# Reshaping a minibinder against 3-hydroxybutyryl-CoA dehydrogenase

We started with a 63-residue minibinder lying against its target, 3-hydroxybutyryl-CoA dehydrogenase from Bacillales. Nobody measured binding; every structure and outcome here came from prediction.

Target: MDFQNITIAGSGVLGSQIAYQTAFKGFHVYVYDISAEAIEQAKERISGLKARYRKDLGATEQEVDAAYNRISFSDDLGQAVASADLVIEAIPEVVSIKTDFYQKLGKLAPKKNGLCNELIDPTAKPVC

Starting binder: DSDRRMIVVTVSGPSYKTKSGRKITLRVRKSDYPYIKKFLQDVPAVKEDDDYVYFDLEFPPEN

Computed backbone of the complex, before any changes:
């Protein structure tokens, strides 16, 4: 019951595919990227996946439309992760871009126990 | 509400095409798996090391 909201950070080809498949499985999805332009491109890319799912998986029109309607888009990271149970990071392998993302995310993460960055960034070394 | 855990996973390694589509691998801490099991319960676990389990997520191919 508690696990419904998944955020995909990064809306390129891979991020868009992850987002649509996740929504197709029945989850509510936020797609985050850094600009409105990236978001508009993501909307077009994801909308095109409906046809692929109908053709290649035999999904019904109702199923593909419902999946699309479970997806929200935001260029505001705080909004995108506010209700997230899981964040899937699909950001390009550019150190500065990833570092900026995890720094911003670290400031927004729930402060349950004063935990180290390791719990927020699965690739970072603990710095406590 | 205060116990909500924000779990972050990342794509491990390159994506690649299969006959049925495109595949990626997600690397998940073993300690995180119980909290995100609902997302991963129908996804194949393909590798495990001391701290992580790796899952293959598959998508239909692009044209």
């Amino acid at each position: 019951m508690d696990f419904q909201n998944i955020t995909i950070a990064g809306s390129g080809v891979l991020g868009s595919q992850i987002a649509y498949q996740t929504a197709f499985k029945g989850f509510h999805v936020y797609v985050y990227d850094i600009s409105a332009e990236a978001i508009e491109q993501a909307k077009e890319r994801i909308s095109g996946l409906k046809a692929r799912y109908r053709k290649d998986l035999g999904a019904t029109e109702q199923e593909v439309d419902a999946a699309y309607n479970r997806i929200s888009f935001s260029d505001d990271l705080g909004q995108a992760v506010a209700s997230a149970d899981l964040v899937i990071e699909a950001i390009p392998e550019v150190v500065s871009i990833k570092t900026d993302f995890y720094q911003k995310l670290g400031k927004l993460a729930p402060k349950k126990n004063g935990l180290c960055n390791e719990l927020i960034d699965p690739t970072a070394k603990p710095v406590c | 509400d205060s116990d909500r855990r924000m779990i972050v996973v990342t794509v491990s390694g390159p994506s690649y095409k299969t006959k049925s589509g495109r595949k990626i691998t997600l690397r998940v801490r073993k300690s995180d798996y119980p909290y995100i099991k609902k997302f991963l319960q129908d996804v194949p676990a393909v590798k495990e090391d001391d701290d992580y389990v790796y899952f293959d997520l598959e998508f239909p191919p692009e044209n």

The binder's first strand and the loop preceding it paired with the target's Leu86–Glu89 strand. Binder Phe39 sat among target Phe3, Ile6, Thr22, Phe27, Leu86 and Ile88, while binder Phe59 lay against a target helix. Each mutant was compared with the parent sequence, meaning the best design so far.

## 1. Positions 7, 42 and 59

We began with histidine in place of Ile7, methionine in place of Asp42 and isoleucine in place of Phe59. The originals had, respectively, touched target Leu86, formed a salt bridge with Lys25, and covered Gln17, Ile18 and Gln21.

The swap was predicted to leave a weaker binder. The salt bridge and the contacts with target Leu86 and Ile18 disappeared, and any of these losses could have mattered.

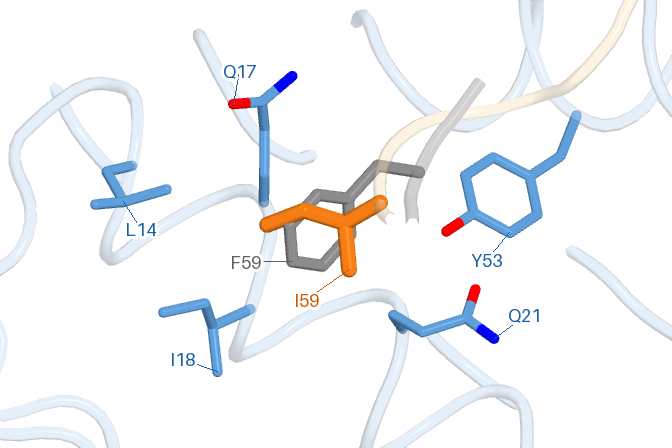
Isoleucine in place of Phe59 near target Gln17, Ile18 and Gln21, with the old side chain gray, the new one orange and target residues blue. Here and below, any dashes link polar atoms that lie close in one sampled model; some don't hold up in repeat predictions, and the text doesn't count them.

## 2. Positions 2, 3 and 36

Next came valine in place of Ser2, asparagine in place of Asp3 and asparagine in place of Ile36. Ser2 had grazed target Lys112, Asp3 had made a backbone hydrogen bond to it, and Ile36 had touched target Phe3 and Leu86.

The computed result was a loss of binding. The binder could not be placed reliably, so we could only suspect that polar Asn36 suited its greasy surroundings poorly.

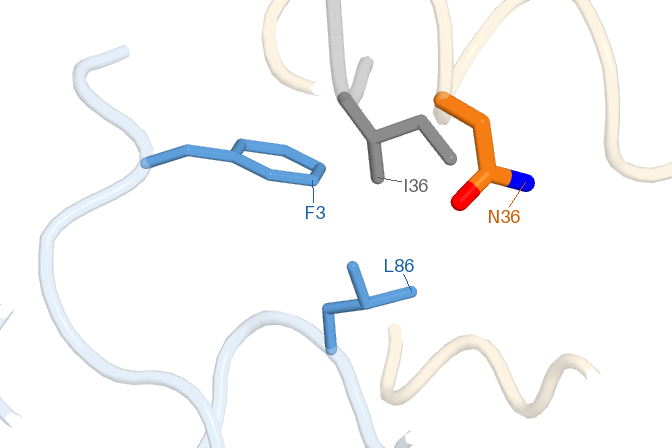
Asparagine in place of Ile36, beside target Phe3 and Leu86.

## 3. Positions 4 and 59

Here we had aspartate in place of Arg4, which had hydrogen-bonded to target Ala84's backbone, and leucine in place of the helix-covering Phe59.

In the model, this mutant engaged the target about as strongly as the parent sequence. Asp4 lost the bond, but Leu59 still reached target Gln17, Ile18 and Gln21, suggesting that an aromatic ring was optional there.

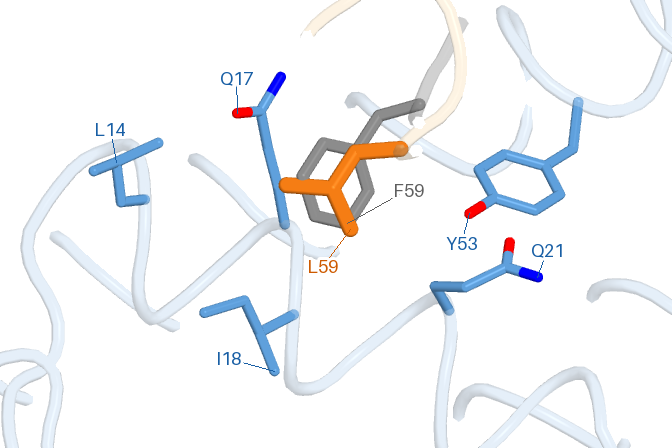
Leucine in place of Phe59, near target Gln17, Ile18 and Gln21.

## 4. Positions 2, 8 and 36

This mutant carried tyrosine in place of Ser2, tryptophan in place of Val8 and phenylalanine in place of Ile36, the neighbor of target Phe3 and Leu86. Ser2 had made little contact; Val8 had nestled against target Val87, Tyr102, Ile120 and Pro122.

Its predicted binding was impaired. Trp8 reached target Phe101, Leu105 and Leu119, but binder Met6 lost Val81 and Leu105, and Phe36 lost Phe3. The large ring may have crowded Met6.

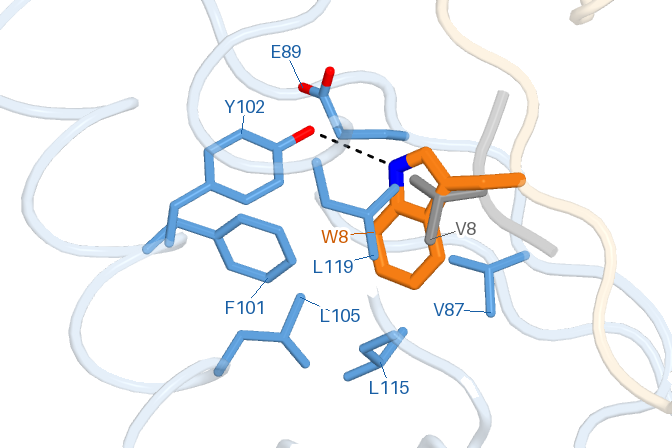
Tryptophan in place of Val8, among target Val87, Phe101, Tyr102 and Leu105.

## 5. Positions 7, 27 and 39

We then had valine in place of Ile7, proline in place of Arg27 and methionine in place of Phe39. Ile7 had paired with target Val87, Arg27 had bonded to Pro122's backbone, and Phe39 had occupied the hydrophobic patch around Phe27.

These substitutions left a weaker predicted binder. Val7 kept the pairing, Pro27 lost its bond, and Met39 covered less of the patch. Proline, lacking a backbone NH, may also have disturbed its own strand.

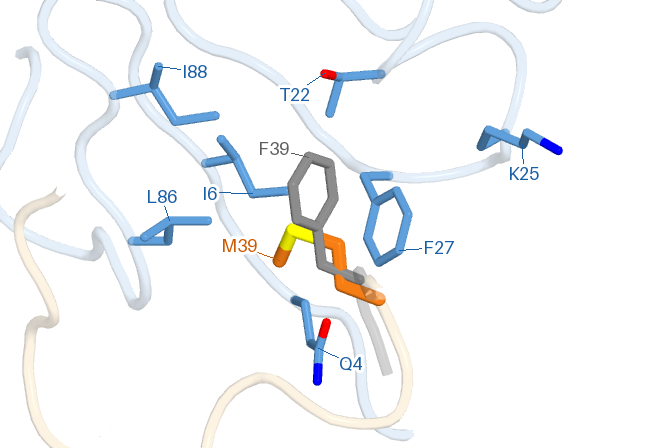
Methionine in place of Phe39, near target Ile6, Phe27 and Leu86.

## 6. Positions 27 and 61

Next were leucine in place of Arg27 and tyrosine in place of Pro61, which had hydrogen-bonded with target Pro122 and Arg52, respectively.

The modelled result was essentially no change in binding. Leu27 rested on target Thr123 and Tyr61 on Arg52, so both bonds seemed replaceable.

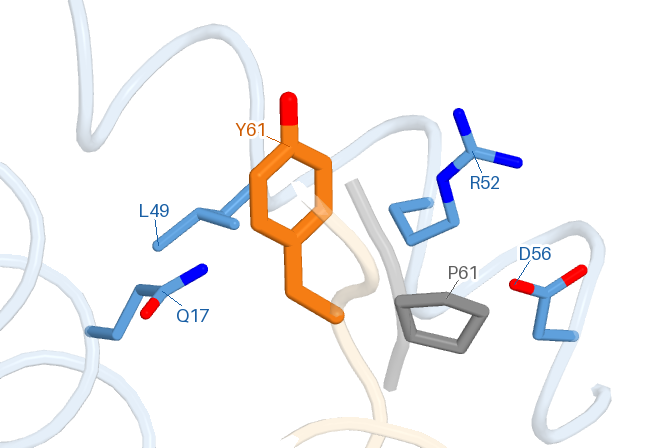
Tyrosine in place of Pro61, near target Arg52 and Asp56.

## 7. Positions 7, 39 and 55

This mutant combined proline in place of Ile7, isoleucine in place of Phe39 and methionine in place of Phe55. Ile7 had lain along target Leu86 and Val87, Phe39 had occupied the hydrophobic patch, and Phe55 had lacked steady contact.

It was predicted to engage the target more strongly, and became the parent sequence. Pro7 kept the Val87 backbone bond, Ile39 touched target Phe27, Asp85 and Leu86, and binder Tyr35 gained a bond to Asp85's backbone. Met55 stayed off the interface. Proline may have stiffened the loop, though no substitution was tested alone.

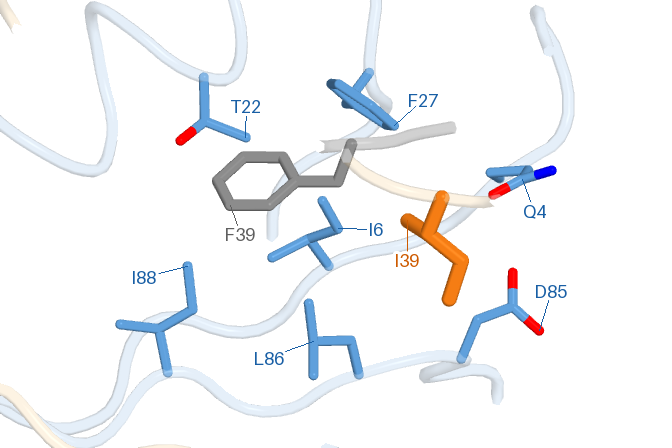
Isoleucine in place of Phe39, near target Phe27, Asp85 and Leu86.

## 8. Positions 6, 42, 61 and 62

Now came phenylalanine in place of Met6, tryptophan in place of Asp42, tyrosine in place of Pro61 and arginine in place of Glu62. Met6 had touched target Val81, Ala84, Val87 and Leu105; Asp42 and Pro61 had only brushed the target; Glu62 had bonded to its Gln17.

Predicted binding was about unchanged. Phe6 added target Asp85, Trp42 reached Lys25 and Phe27, Tyr61 met Gln17 and Arg52, and Arg62 met Asp56. Extra contact around the rim apparently bought little.

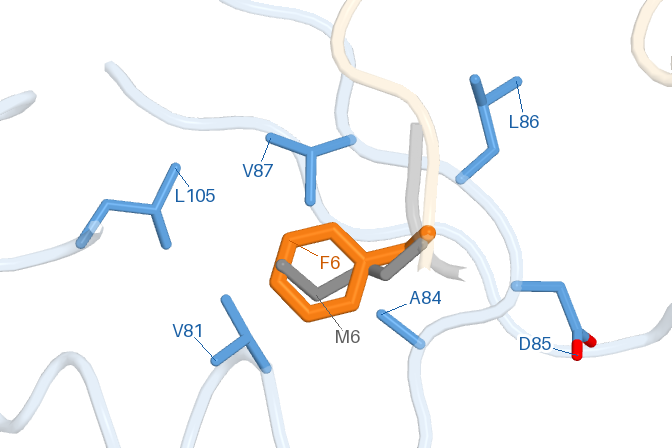
Phenylalanine in place of Met6, near target Val81, Val87 and Leu105.

## 9. Positions 6, 29, 36 and 57

Here we had proline in place of Met6, lysine in place of Arg29, valine in place of Ile36 and phenylalanine in place of Leu57. The originals had touched, in order, the target's Val81–Leu105 patch, Glu118 and Pro122, Leu86, and Ile18.

The swap left a stronger predicted binder, our new parent sequence. Pro6 lay along target Ala84 to Val87, and Phe57 spread over Ile18, Gln21 and Lys25, while Lys29 and Val36 largely withdrew. A stiffer loop and broader helix coverage plausibly outweighed those losses.

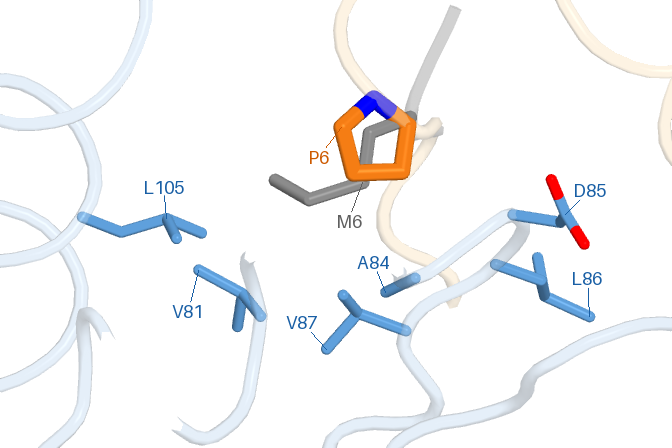
Proline in place of Met6, near target Ala84, Asp85, Leu86 and Val87.

## 10. Positions 5, 9, 24 and 35

This mutant had phenylalanine in place of Arg5, alanine in place of Val9, alanine in place of Ile24 and phenylalanine in place of Tyr35. The originals had met, in order, target Ala109 and Pro110, Leu86 and Ile88, Leu14 and Ile18, and Asp85's backbone.

The computed result was no appreciable change. Phe5 added target Leu105 and Leu108, perhaps offsetting the alanines' reduced packing and Phe35's lost bond. Ala9 preserved the backbone pairing with target Val87 and Glu89.

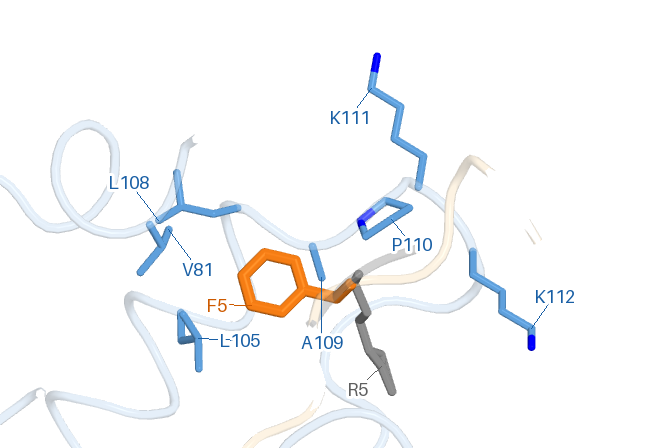
Phenylalanine in place of Arg5, near target Leu105, Leu108 and Pro110.

## 11. Positions 16 and 31

Next came arginine in place of Tyr16 and arginine in place of Ser31, neither of which had steadily touched the target.

The mutant engaged the target more strongly in the model and became the parent sequence. Neither arginine made steady contact, so the interface did not explain the gain.

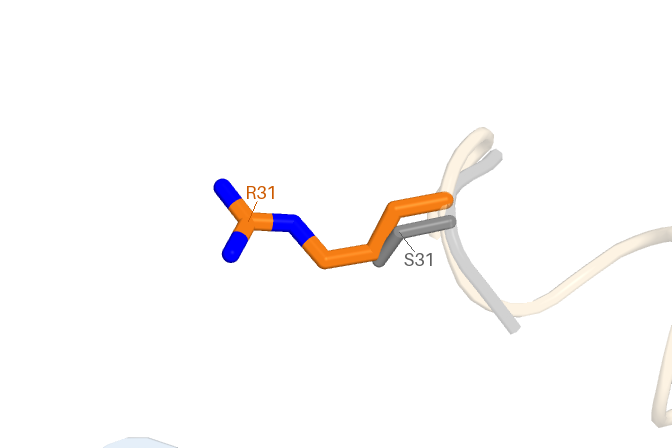
Arginine in place of Ser31, with no target residue close enough to draw.

## 12. Positions 15 and 24

We then had alanine in place of Ser15, which had skimmed target Leu14, and valine in place of Ile24, which had rested on Leu14 and Ile18.

Modelled binding was about unchanged. Those contacts persisted, so a smaller hydrophobic side chain seemed sufficient at position 24.

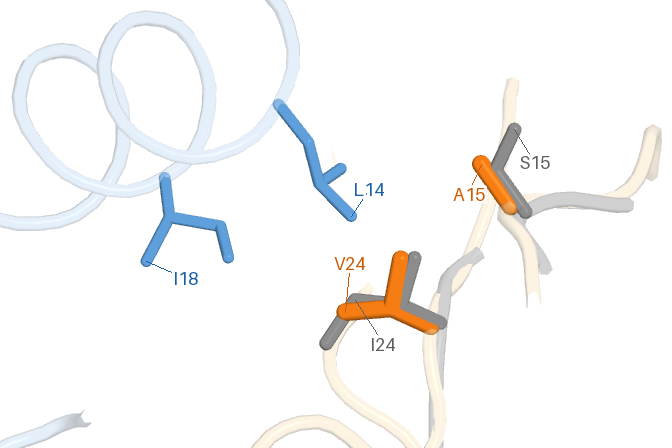
Valine in place of Ile24 and alanine in place of Ser15, near target Leu14 and Ile18.

## 13. Positions 4, 11, 39 and 57

This mutant carried glutamine in place of Arg4, isoleucine in place of Val11, glutamate in place of Ile39 and proline in place of Phe57. Arg4 had been peripheral; the others had touched, in order, target Glu89 and Ala90, Phe27, Asp85 and Leu86, and Ile18 and Gln21.

The swap left a far weaker predicted binder. Ile11 added target Leu14 and Ile18, but Glu39 left the hydrophobic patch and sat near the like-charged Asp85, while Pro57 lost the helix. Both anchors had probably failed together.

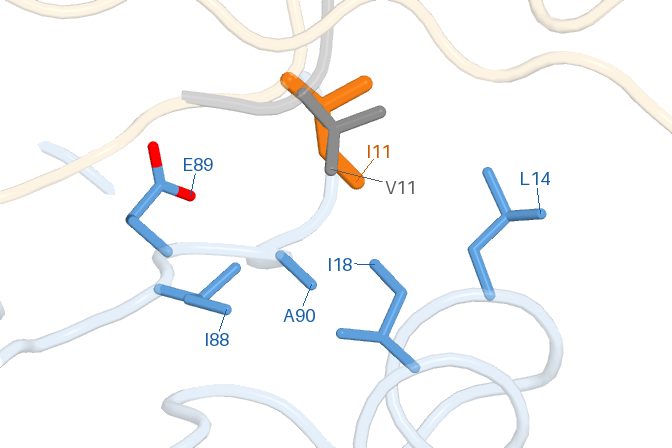
Isoleucine in place of Val11, near target Leu14, Ile18 and Ala90.

## 14. Positions 4, 6 and 8

Here were methionine in place of the peripheral Arg4, glutamine in place of Pro6 and tyrosine in place of Val8. Pro6 had touched target Ala84 and Asp85; Val8, target Val87 and Tyr102.

The predicted result was a loss of binding. Met4 had no steady partner, Gln6 only grazed the target, and Tyr8 gained no new partners. A looser loop or bulk at position 8 could have been responsible.

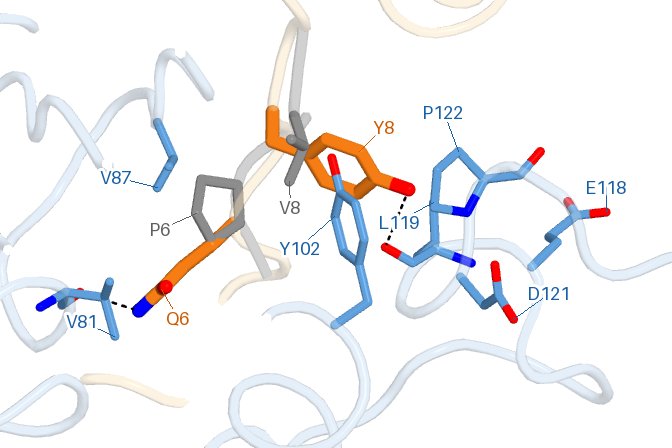
Tyrosine in place of Val8 and glutamine in place of Pro6, near target Val81, Val87 and Tyr102.

## 15. Positions 35 and 39

Next were phenylalanine in place of Tyr35, which had bonded to target Asp85, and alanine in place of Ile39, which had touched Phe27, Asp85 and Leu86.

The mutant was predicted to engage the target less strongly. Phe35 lost the bond, Ala39 touched only target Phe3, and binder Asp42 lost its salt bridge to Lys25. Since Phe35 had been tolerated in other company, the small alanine was the likelier cause.

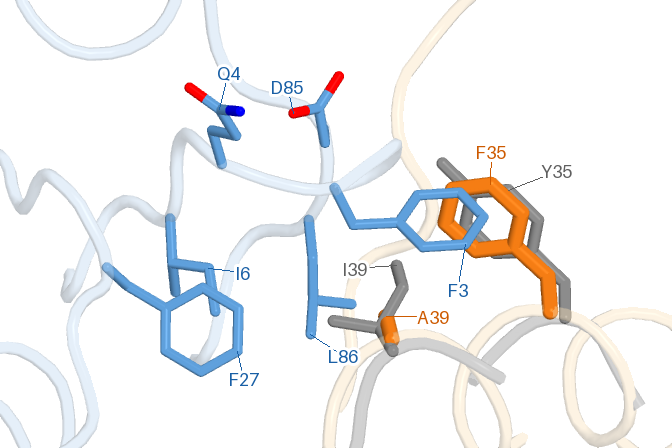
Alanine in place of Ile39 and phenylalanine in place of Tyr35, near target Phe3, Phe27 and Asp85.

## 16. Positions 35, 39 and 57

This mutant had leucine in place of Tyr35, valine in place of Ile39 and leucine in place of Phe57. The first two originals had shared target Asp85; Phe57 had covered target Ile18 and Gln21.

Its computed binding was impaired. Leu35 and Val39 traded target Asp85 for Phe3, Val39 lost Phe27, Leu57 hardly reached Ile18, and the Lys25 salt bridge broke. The smaller side chains probably fitted less well.

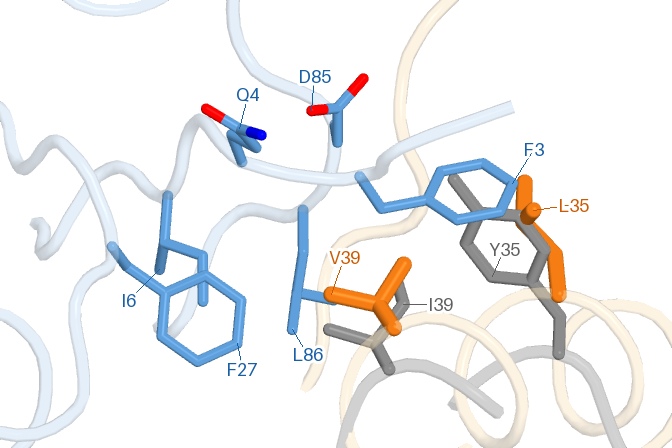
Valine in place of Ile39 and leucine in place of Tyr35, near target Phe3, Ile6 and Leu86.

## What this target wanted

The best design was mutant 11, which inherited the substitutions of mutants 7 and 9 and was predicted to bind far better than the start.

Final binder: DSDRRPPVVTVSGPSRKTKSGRKITLRVKKRDYPYVKKILQDVPAVKEDDDYVYMDFEFPPEN

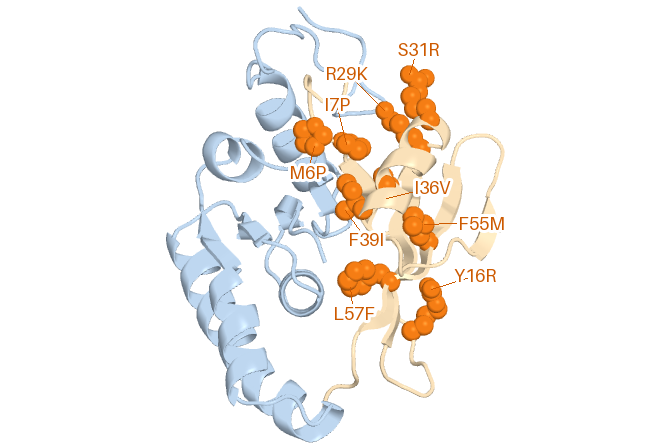
The final complex, with the target pale blue, the binder pale orange and the side chains that differ from the start as orange spheres.

The predictions favored backbone pairing of binder positions 7, 9 and 11 with target Val87 and Glu89, with prolines at 6 and 7 and a compact valine at 8. They favored isoleucine at 39 against target Phe27 and Leu86, with Tyr35 and Asp42 as helpful-looking but replaceable partners for target Asp85 and Lys25. Over the target's Leu14–Gln21 helix, they favored phenylalanine at 57, supported by hydrophobic residues at 24 and 59.

They disfavored mutants with large aromatics at 8, a small or acidic residue at 39, or proline at 57. Because substitutions always came in groups, each of these preferences remained an inference.